Scientist: The target is the small ribosomal subunit protein bS6 from Bacillota, or possibly one domain of it: MNKYEAMYVITPELEDEAVKGIIEKYTGIITANGGEIEKVDEWGRRRLAYPINYKTEGYYVLTTFAAASELPRELERNLNNDEGILRFLVVRQNG

The starting design is a 77-residue minibinder: GEEVEIFFPEEDLEEIEAPLAMALKEGGKGPEYAEDGVVVTFTKEQLERFLEIVEEKDIEISEDVYEKAKEELEKLQ

The two are predicted to dock like this:
Amino acid sequence: MNKYEAMYVITPELEDEAVKGIIEKYTGIITANGGEIEKVDEWGRRRLAYPINYKTEGYYVLTTFAAASELPRELERNLNNDEGILRFLVVRQNG
Amino acid sequence: GEEVEIFFPEEDLEEIEAPLAMALKEGGKGPEYAEDGVVVTFTKEQLERFLEIVEEKDIEISEDVYEKAKEELEKLQ
């Protein structure tokens, strides 16, 4: 089991209830694939350093979790196919 | 000093948005906009983390920016 950080940015067009649904979706993907959630840190709506699809803000979520090395790829696949996700990155902690 | 400023040209901005956010988290200064890019102020720890992410995920940034960032990190040690 390794520790990972996943950051994803949810489109500002979604209301808070839909944002909550997305957070639950990705928490669920992690746990369904044998991951253990350590923390879900909602940074909230923040200004983007660079506009993405003409948007100047997004809802930032940082999730720290423990998982086998195969889980990050499955998580990335789901994030990449989600039109509600402007940007994401999944990295291993402490190298 | 304890911090270093790195300029990122406009063409790198889309790729570095996520790595910057993860490296800076709540503790760093946000980007300062310039005419053709941004200036970011890093602590040693933040710059170390940023470069670690860039290398792990093969983030495409300008080669001269990457080399400059590594050079500046060595000055902080």

How does it sit?

Colleague: All the structures and outcomes here are computed, and none is measured. The binder lays two helices against the target's sheet. In helix 1, Ala18, Pro19, Ala21 and Met22 cover a hydrophobic patch around target Met7 and Leu89. In helix 2, Ile53, Glu56 and Lys57 rest on target Val91. Binder Lys25 and Arg49 form salt bridges with target Glu5, while Leu13, Glu17 and Tyr33 meet the target loop carrying Ala49 and Tyr50.

Scientist: With that as the template, what does p.Glu10Asn + p.Pro19Arg + p.Met22Pro do?

Colleague: Predicted affinity falls sharply, and the mutant has no reliable placement. In the template, Glu10 makes no lasting contact, but Pro19 and Met22 both touch target Leu89. Arginine would bring charge to that greasy patch, and proline at 22 could disrupt the helix, though the blame can't be divided.

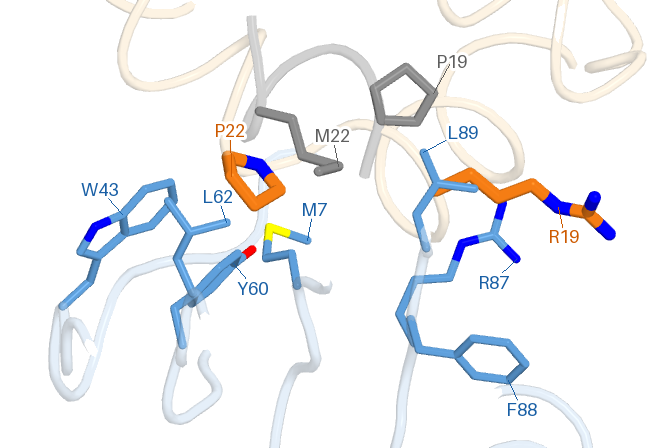
Changes p.Met22Pro and p.Pro19Arg, overlaid on the template's pose near target Met7 and Leu89, with old side chains gray, new ones orange and target residues blue. These views use one predicted model apiece and draw its polar contacts as dashes; the text goes by what most predictions agree on, which may be fewer bonds.

Scientist: What about p.Glu10Asp?

Colleague: It is predicted to be harmless, with no gain either. Neither acid holds on to the target from this helix 1 position, so the template stays.

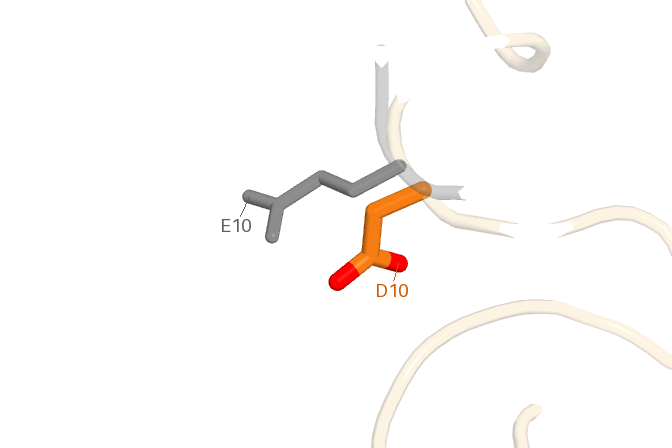
Change p.Glu10Asp, with no target residue close enough to draw.

Scientist: And p.Ile53Met, in helix 2?

Colleague: Predicted affinity is about level. Isoleucine touches target Val91, and the longer methionine also reaches Leu89. Contacts appear elsewhere too, including a salt bridge from binder Glu14 to target Arg87, but they bring no clear benefit. Ile53 stays.

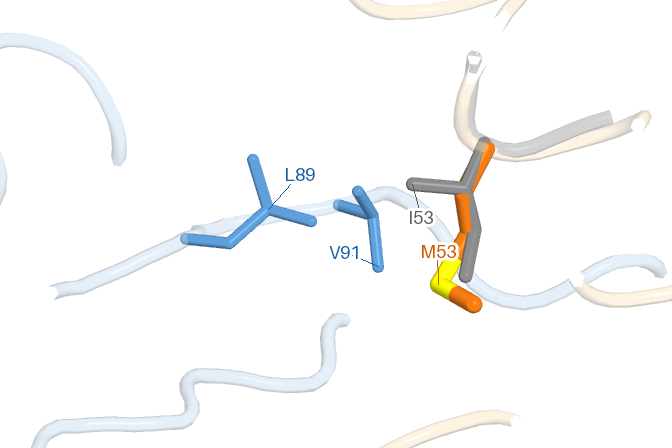
Change p.Ile53Met beside target Leu89 and Val91.

Scientist: How does p.Leu13Arg + p.Ala21Leu + p.Ile53Val fare?

Colleague: This mutant is a poorer predicted binder, and its position on the target is uncertain. The original residues make nonpolar contacts with target Tyr50, Met7 and Val91, respectively. Adding charge at 13, branched bulk at 21 or a shorter side chain at 53 could each disturb that fit.

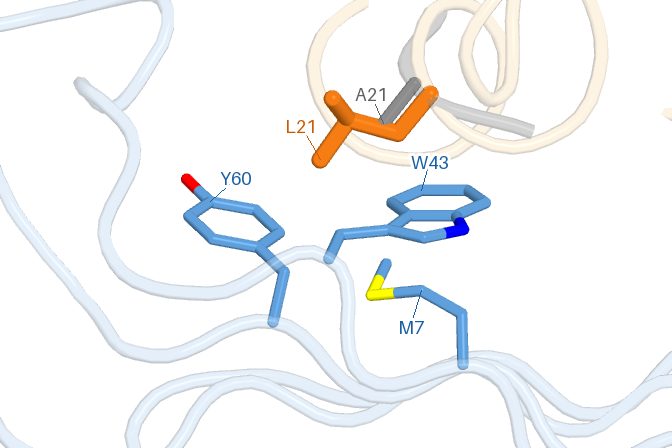
Change p.Ala21Leu near target Met7, Trp43 and Tyr60.

Scientist: What happens with p.Ala21Met + p.Tyr33His + p.Glu56Gln?

Colleague: Predicted affinity rises, and this mutant becomes the template. Where Ala21 touches target Met7, methionine reaches Trp43 and Tyr60, aromatic rings that suit a flexible, nonpolar chain. On strand 2, His33 gives up tyrosine's hydrogen bond to the backbone of target Ala49 and only grazes Pro51. Gln56 keeps glutamate's bond to the backbone of target Arg92. The whole binder also shifts, so no single change can take the credit.

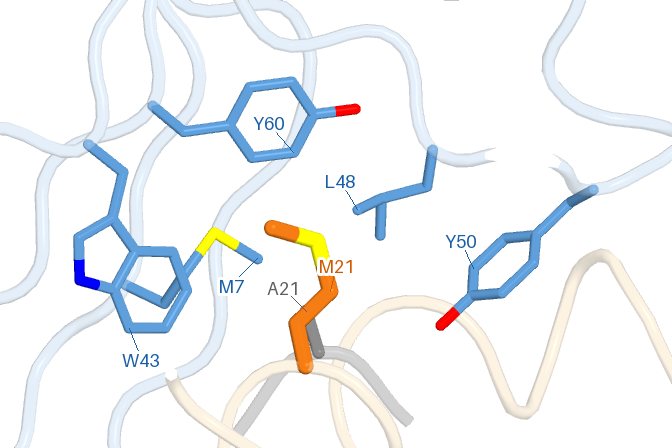
Change p.Ala21Met among target Met7, Trp43 and Tyr60.

Scientist: What of p.Leu20Asn + p.Arg49His + p.Gln56Val?

Colleague: The combination is expected to reduce affinity greatly, and no dependable pose emerges. Leu20 merely brushes target Tyr50, but Arg49 pairs with target Glu5, and both Arg49 and Gln56 hydrogen-bond to the backbone of target Arg92. Histidine is shorter and mostly uncharged, and valine's side chain cannot hydrogen-bond, so helix 2 may lose its anchors.

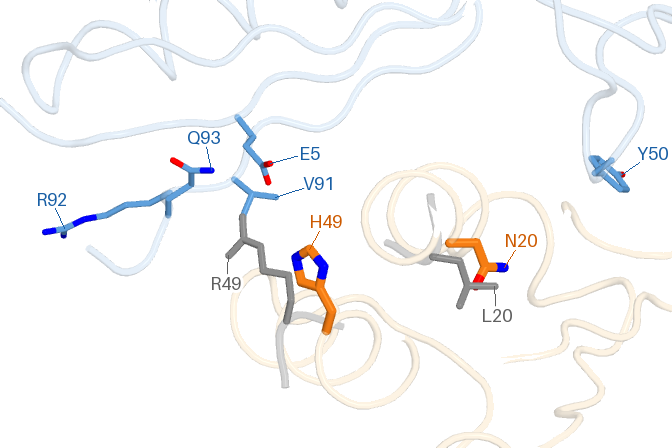
Changes p.Arg49His and p.Leu20Asn, with target Glu5, Tyr50 and Arg92.

Scientist: And p.His33Phe + p.Gln56Glu + p.Lys57Ala?

Colleague: That set is predicted to be harmful. Phe33 sits more fully against target Pro51, but Glu56 lacks the bond to target Arg92 here. Ala57 still touches target Leu89, yet loses lysine's salt bridge to Glu76, its packing on Val91 and its bond to the Val90 backbone. Those losses along helix 2 are a plausible cause.

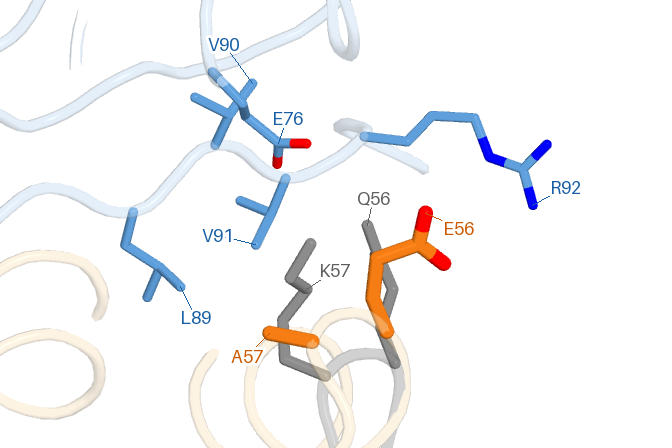
Changes p.Lys57Ala and p.Gln56Glu near target Glu76, Val90 and Arg92.

Scientist: What does p.Ala18Leu do?

Colleague: It makes a far better predicted binder and is carried into the template. From helix 1, alanine hardly reaches target Met7 and Leu89. Leucine settles against both, and against Tyr60, Arg87 and Phe88. It appears to fill a hydrophobic hollow on the sheet, shielding that surface from water.

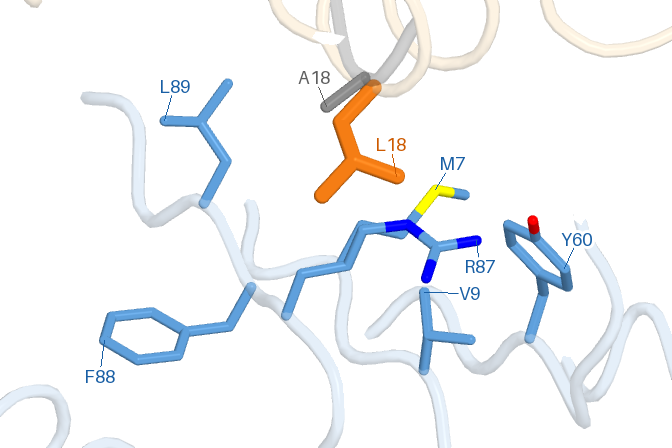
Change p.Ala18Leu among target Met7, Tyr60, Arg87, Phe88 and Leu89.

Scientist: And p.Leu18Thr at the same position?

Colleague: Predicted affinity falls steeply. Threonine keeps target Met7 and Leu89 but loses Tyr60, Arg87 and Phe88. Like alanine, it seems too short to fill the hollow, and it brings a hydroxyl into nonpolar surroundings. Leu18 stays.

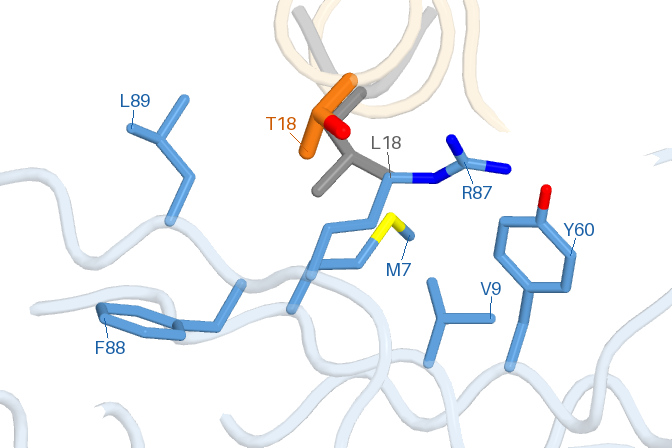
Change p.Leu18Thr near target Met7, Tyr60 and Leu89.

Scientist: How about p.Glu15Asn?

Colleague: Predicted affinity hardly moves. Although it lies in helix 1, neither residue engages the target steadily, which probably makes the charge dispensable. The template keeps Glu15.

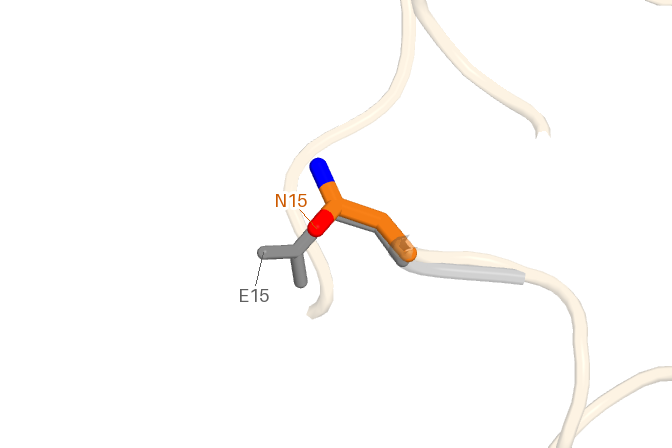
Change p.Glu15Asn, with no target residue within drawing range.

Scientist: What about p.Asp36Gly, in a loop?

Colleague: It is predicted to be harmless, but isn't adopted. Loops often accommodate glycine, and neither residue makes a lasting target contact.

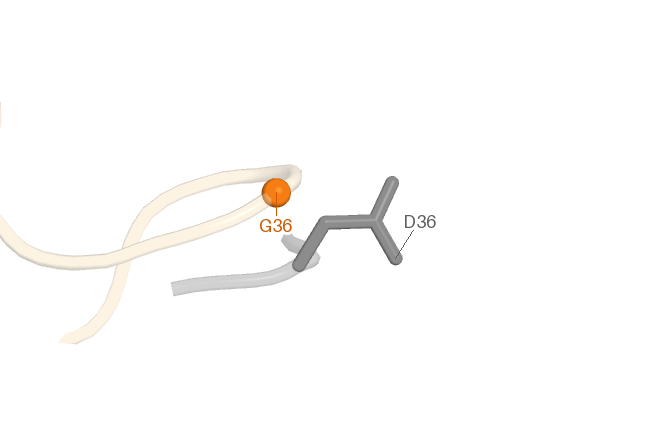
Change p.Asp36Gly, with no target residue near enough to show.

Scientist: What comes of p.Met21Ala + p.Glu26Lys + p.Gln56Glu?

Colleague: The mutant is a comparable predicted binder, so the template holds. Ala21 keeps target Trp43 but loses Met7 and Tyr60. In the binder's loop, Glu26 sits near the like charge of target Asp41, whereas Lys26 forms a salt bridge with it and touches Trp43. Glu56 preserves glutamine's contacts. A gain at 26 may offset a loss at 21, or both may matter little.

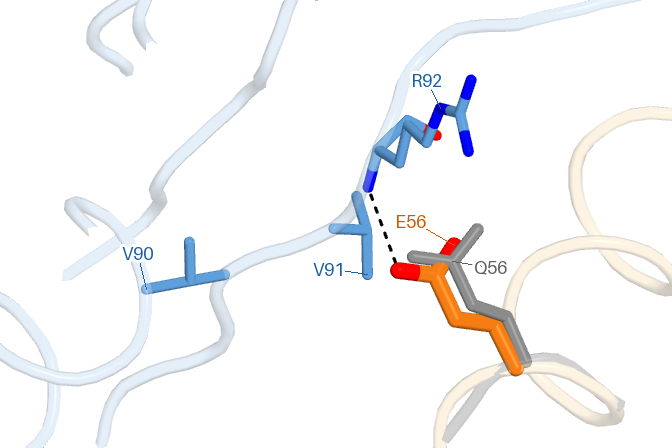
Change p.Gln56Glu alongside target Val90, Val91 and Arg92.

Scientist: And p.Pro19Leu + p.Arg49Glu + p.Ile53Trp?

Colleague: Together they are expected to reduce affinity severely. Leu19 touches target Leu89 just as proline does, and Trp53 keeps target Val91 while adding Glu5 and a bond to the Arg92 backbone. Glu49, however, loses all of arginine's contacts, including the salt bridge to target Glu5. Reversing that charge is a likely culprit, although tryptophan's bulk could contribute.

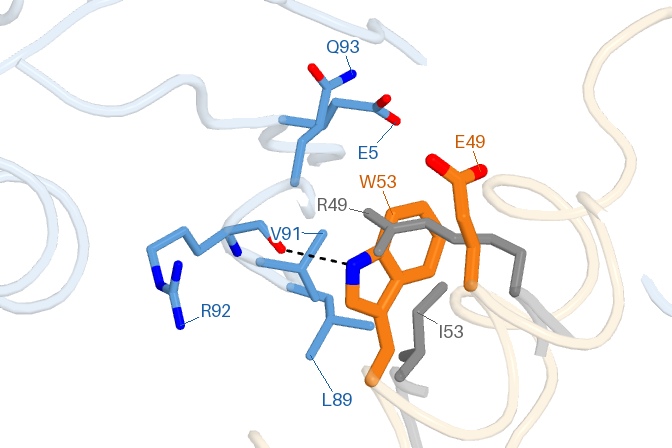
Changes p.Ile53Trp and p.Arg49Glu near target Glu5, Val91 and Arg92.

Scientist: How does p.Met22Phe + p.Glu52Arg + p.Gln56Phe turn out?

Colleague: It is a much poorer predicted binder. Phe22 keeps methionine's contacts and adds target Leu62 and Val91, while Arg52 loses a faint touch on target Asn94. Phe56 lets go of target Val91 and Arg92, and binder Arg49 also loses its bond to the Arg92 backbone. Extra hydrophobic contact apparently doesn't make up for loosening that edge of the sheet.

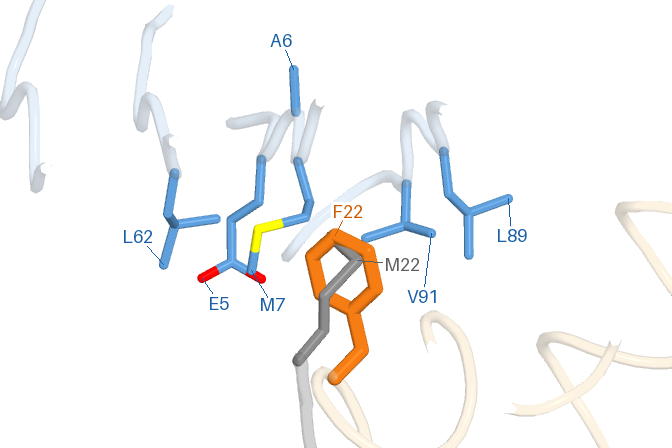
Change p.Met22Phe among target Met7, Leu62, Leu89 and Val91.

Scientist: What about p.Met21Thr + p.Met22Gly + p.Ala34Ile?

Colleague: These are predicted to be very harmful. Thr21 loses target Met7, Trp43 and Tyr60, and Gly22 leaves Glu5 and Leu89, scarcely touching Met7. Binder Leu18 loses target Met7 too. Position 34, on strand 2, stays out of contact. Removing both methionines probably strips the hydrophobic core, and glycine may also destabilize the helix.

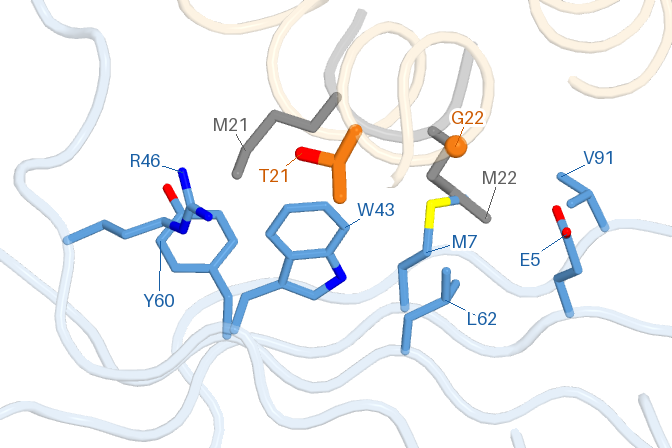
Changes p.Met21Thr and p.Met22Gly facing target Met7, Trp43 and Tyr60.

Scientist: And p.Glu10Leu + p.Glu52Asn + p.Gln56His?

Colleague: Predicted affinity falls. Leu10 rests on target Tyr50, where glutamate only skims Pro51 and Ile52, and position 52 of the binder remains marginal. His56 loses glutamine's hold on target Val91 and Arg92, again suggesting that this contact matters, though binder Lys25 loses packing as well.

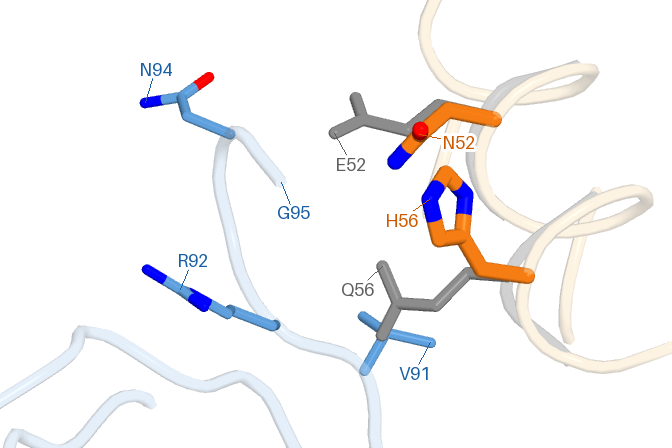
Changes p.Gln56His and p.Glu52Asn near target Val91, Arg92 and Asn94.

Scientist: What does p.Lys68Glu do?

Colleague: The charge reversal is predicted to be harmless. Neither side chain engages the target from helix 3, and the template keeps lysine.

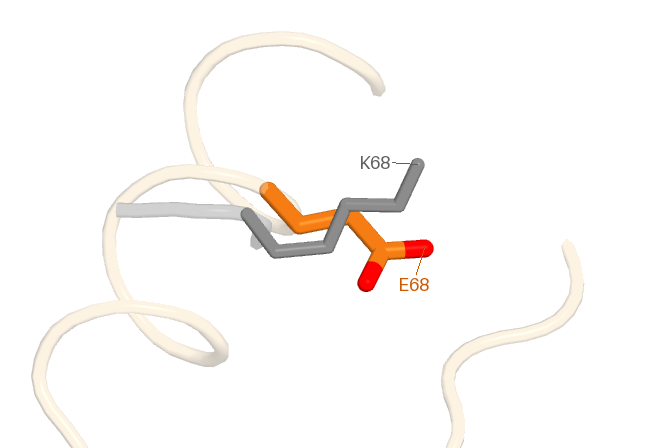
Change p.Lys68Glu, with no target residue close enough to appear.

Scientist: And p.Gln56Glu on its own?

Colleague: Predicted affinity is essentially unchanged, so Gln56 stays. Both residues lie against target Val91 and bond to the Arg92 backbone, so length and a polar tip seem to count more than charge. This suggests that the other changes drive the earlier gain with p.Glu56Gln and the loss in the mutant carrying p.Lys57Ala, although the templates differ.

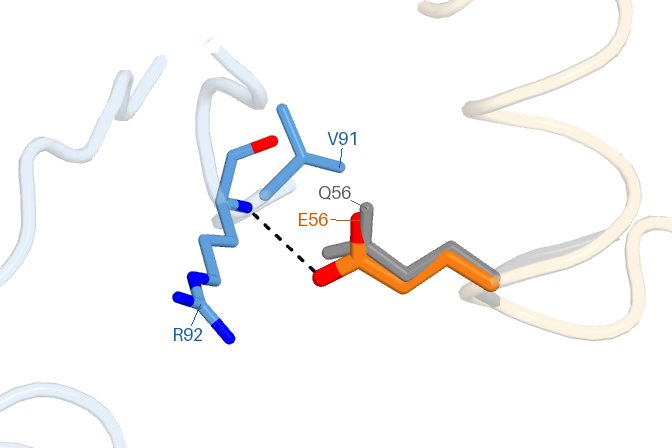
Change p.Gln56Glu beside target Val91 and Arg92.

Scientist: What about p.Leu20Ile?

Colleague: It is expected to enhance affinity, and it joins the template. Neither residue holds a target contact from this helix 1 position. Elsewhere, binder Glu10 gains a hydrogen bond to target Tyr50 and Glu14 meets target Ile52, while binder Met21 loses target Met7 and Tyr60. The helix may settle differently, but the contacts don't clearly explain the gain.

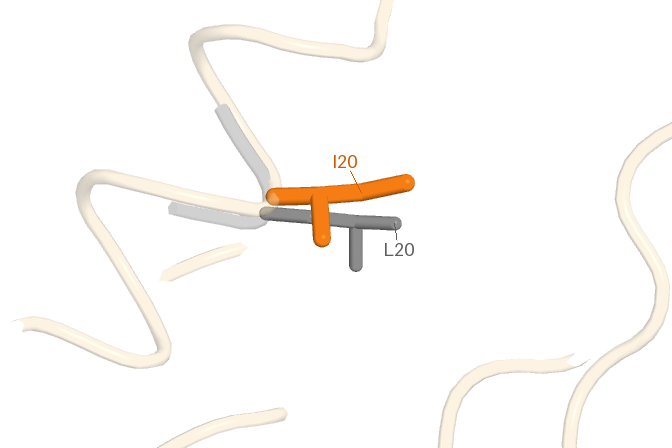
Change p.Leu20Ile, with no target residue near enough to draw.

Scientist: Which design comes out best overall?

Colleague: The one carrying p.Ala18Leu + p.Leu20Ile + p.Ala21Met + p.Tyr33His + p.Glu56Gln. It is a far better predicted binder than the starting design, with a confidently modelled interface. Its sequence is: GEEVEIFFPEEDLEEIELPIMMALKEGGKGPEHAEDGVVVTFTKEQLERFLEIVEQKDIEISEDVYEKAKEELEKLQ

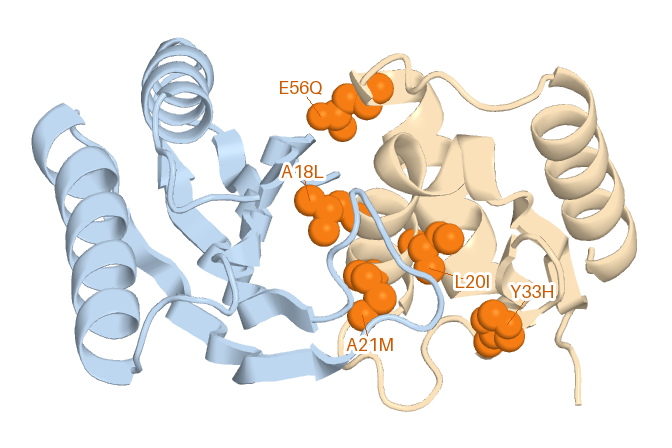
The whole final complex, with the target pale blue, the binder pale orange and side chains that differ from the start as orange spheres.

Scientist: So what does this target want from a binder?

Colleague: The predictions favor a well-filled hydrophobic center with polar anchors around it. The clearest preference is leucine at binder position 18, reaching target Met7, Val9, Tyr60, Phe88 and Leu89. Pro19, Met21, Met22 and Ile53 extend that nonpolar cover, although 53 also accepts methionine and the case for Met21 is less firm. Isoleucine is favored over leucine at 20, apparently indirectly.

Around the center, the favored designs keep Lys25 and Arg49 opposite target Glu5, Lys57 opposite target Glu76, and glutamine or glutamate at 56 for the backbone of target Arg92. Binder Glu17 pairs with target Arg87, while Glu10, Leu13 and His33 meet target Tyr50.

The predictions argue against alanine or threonine at 18. Less certainly, since these changes come in combinations, they disfavor proline or glycine at 22, loss of positive charge at 49 or 57, and valine or a ring at 56. Changes at 15, 36 and 68, which make no steady target contact, offer little.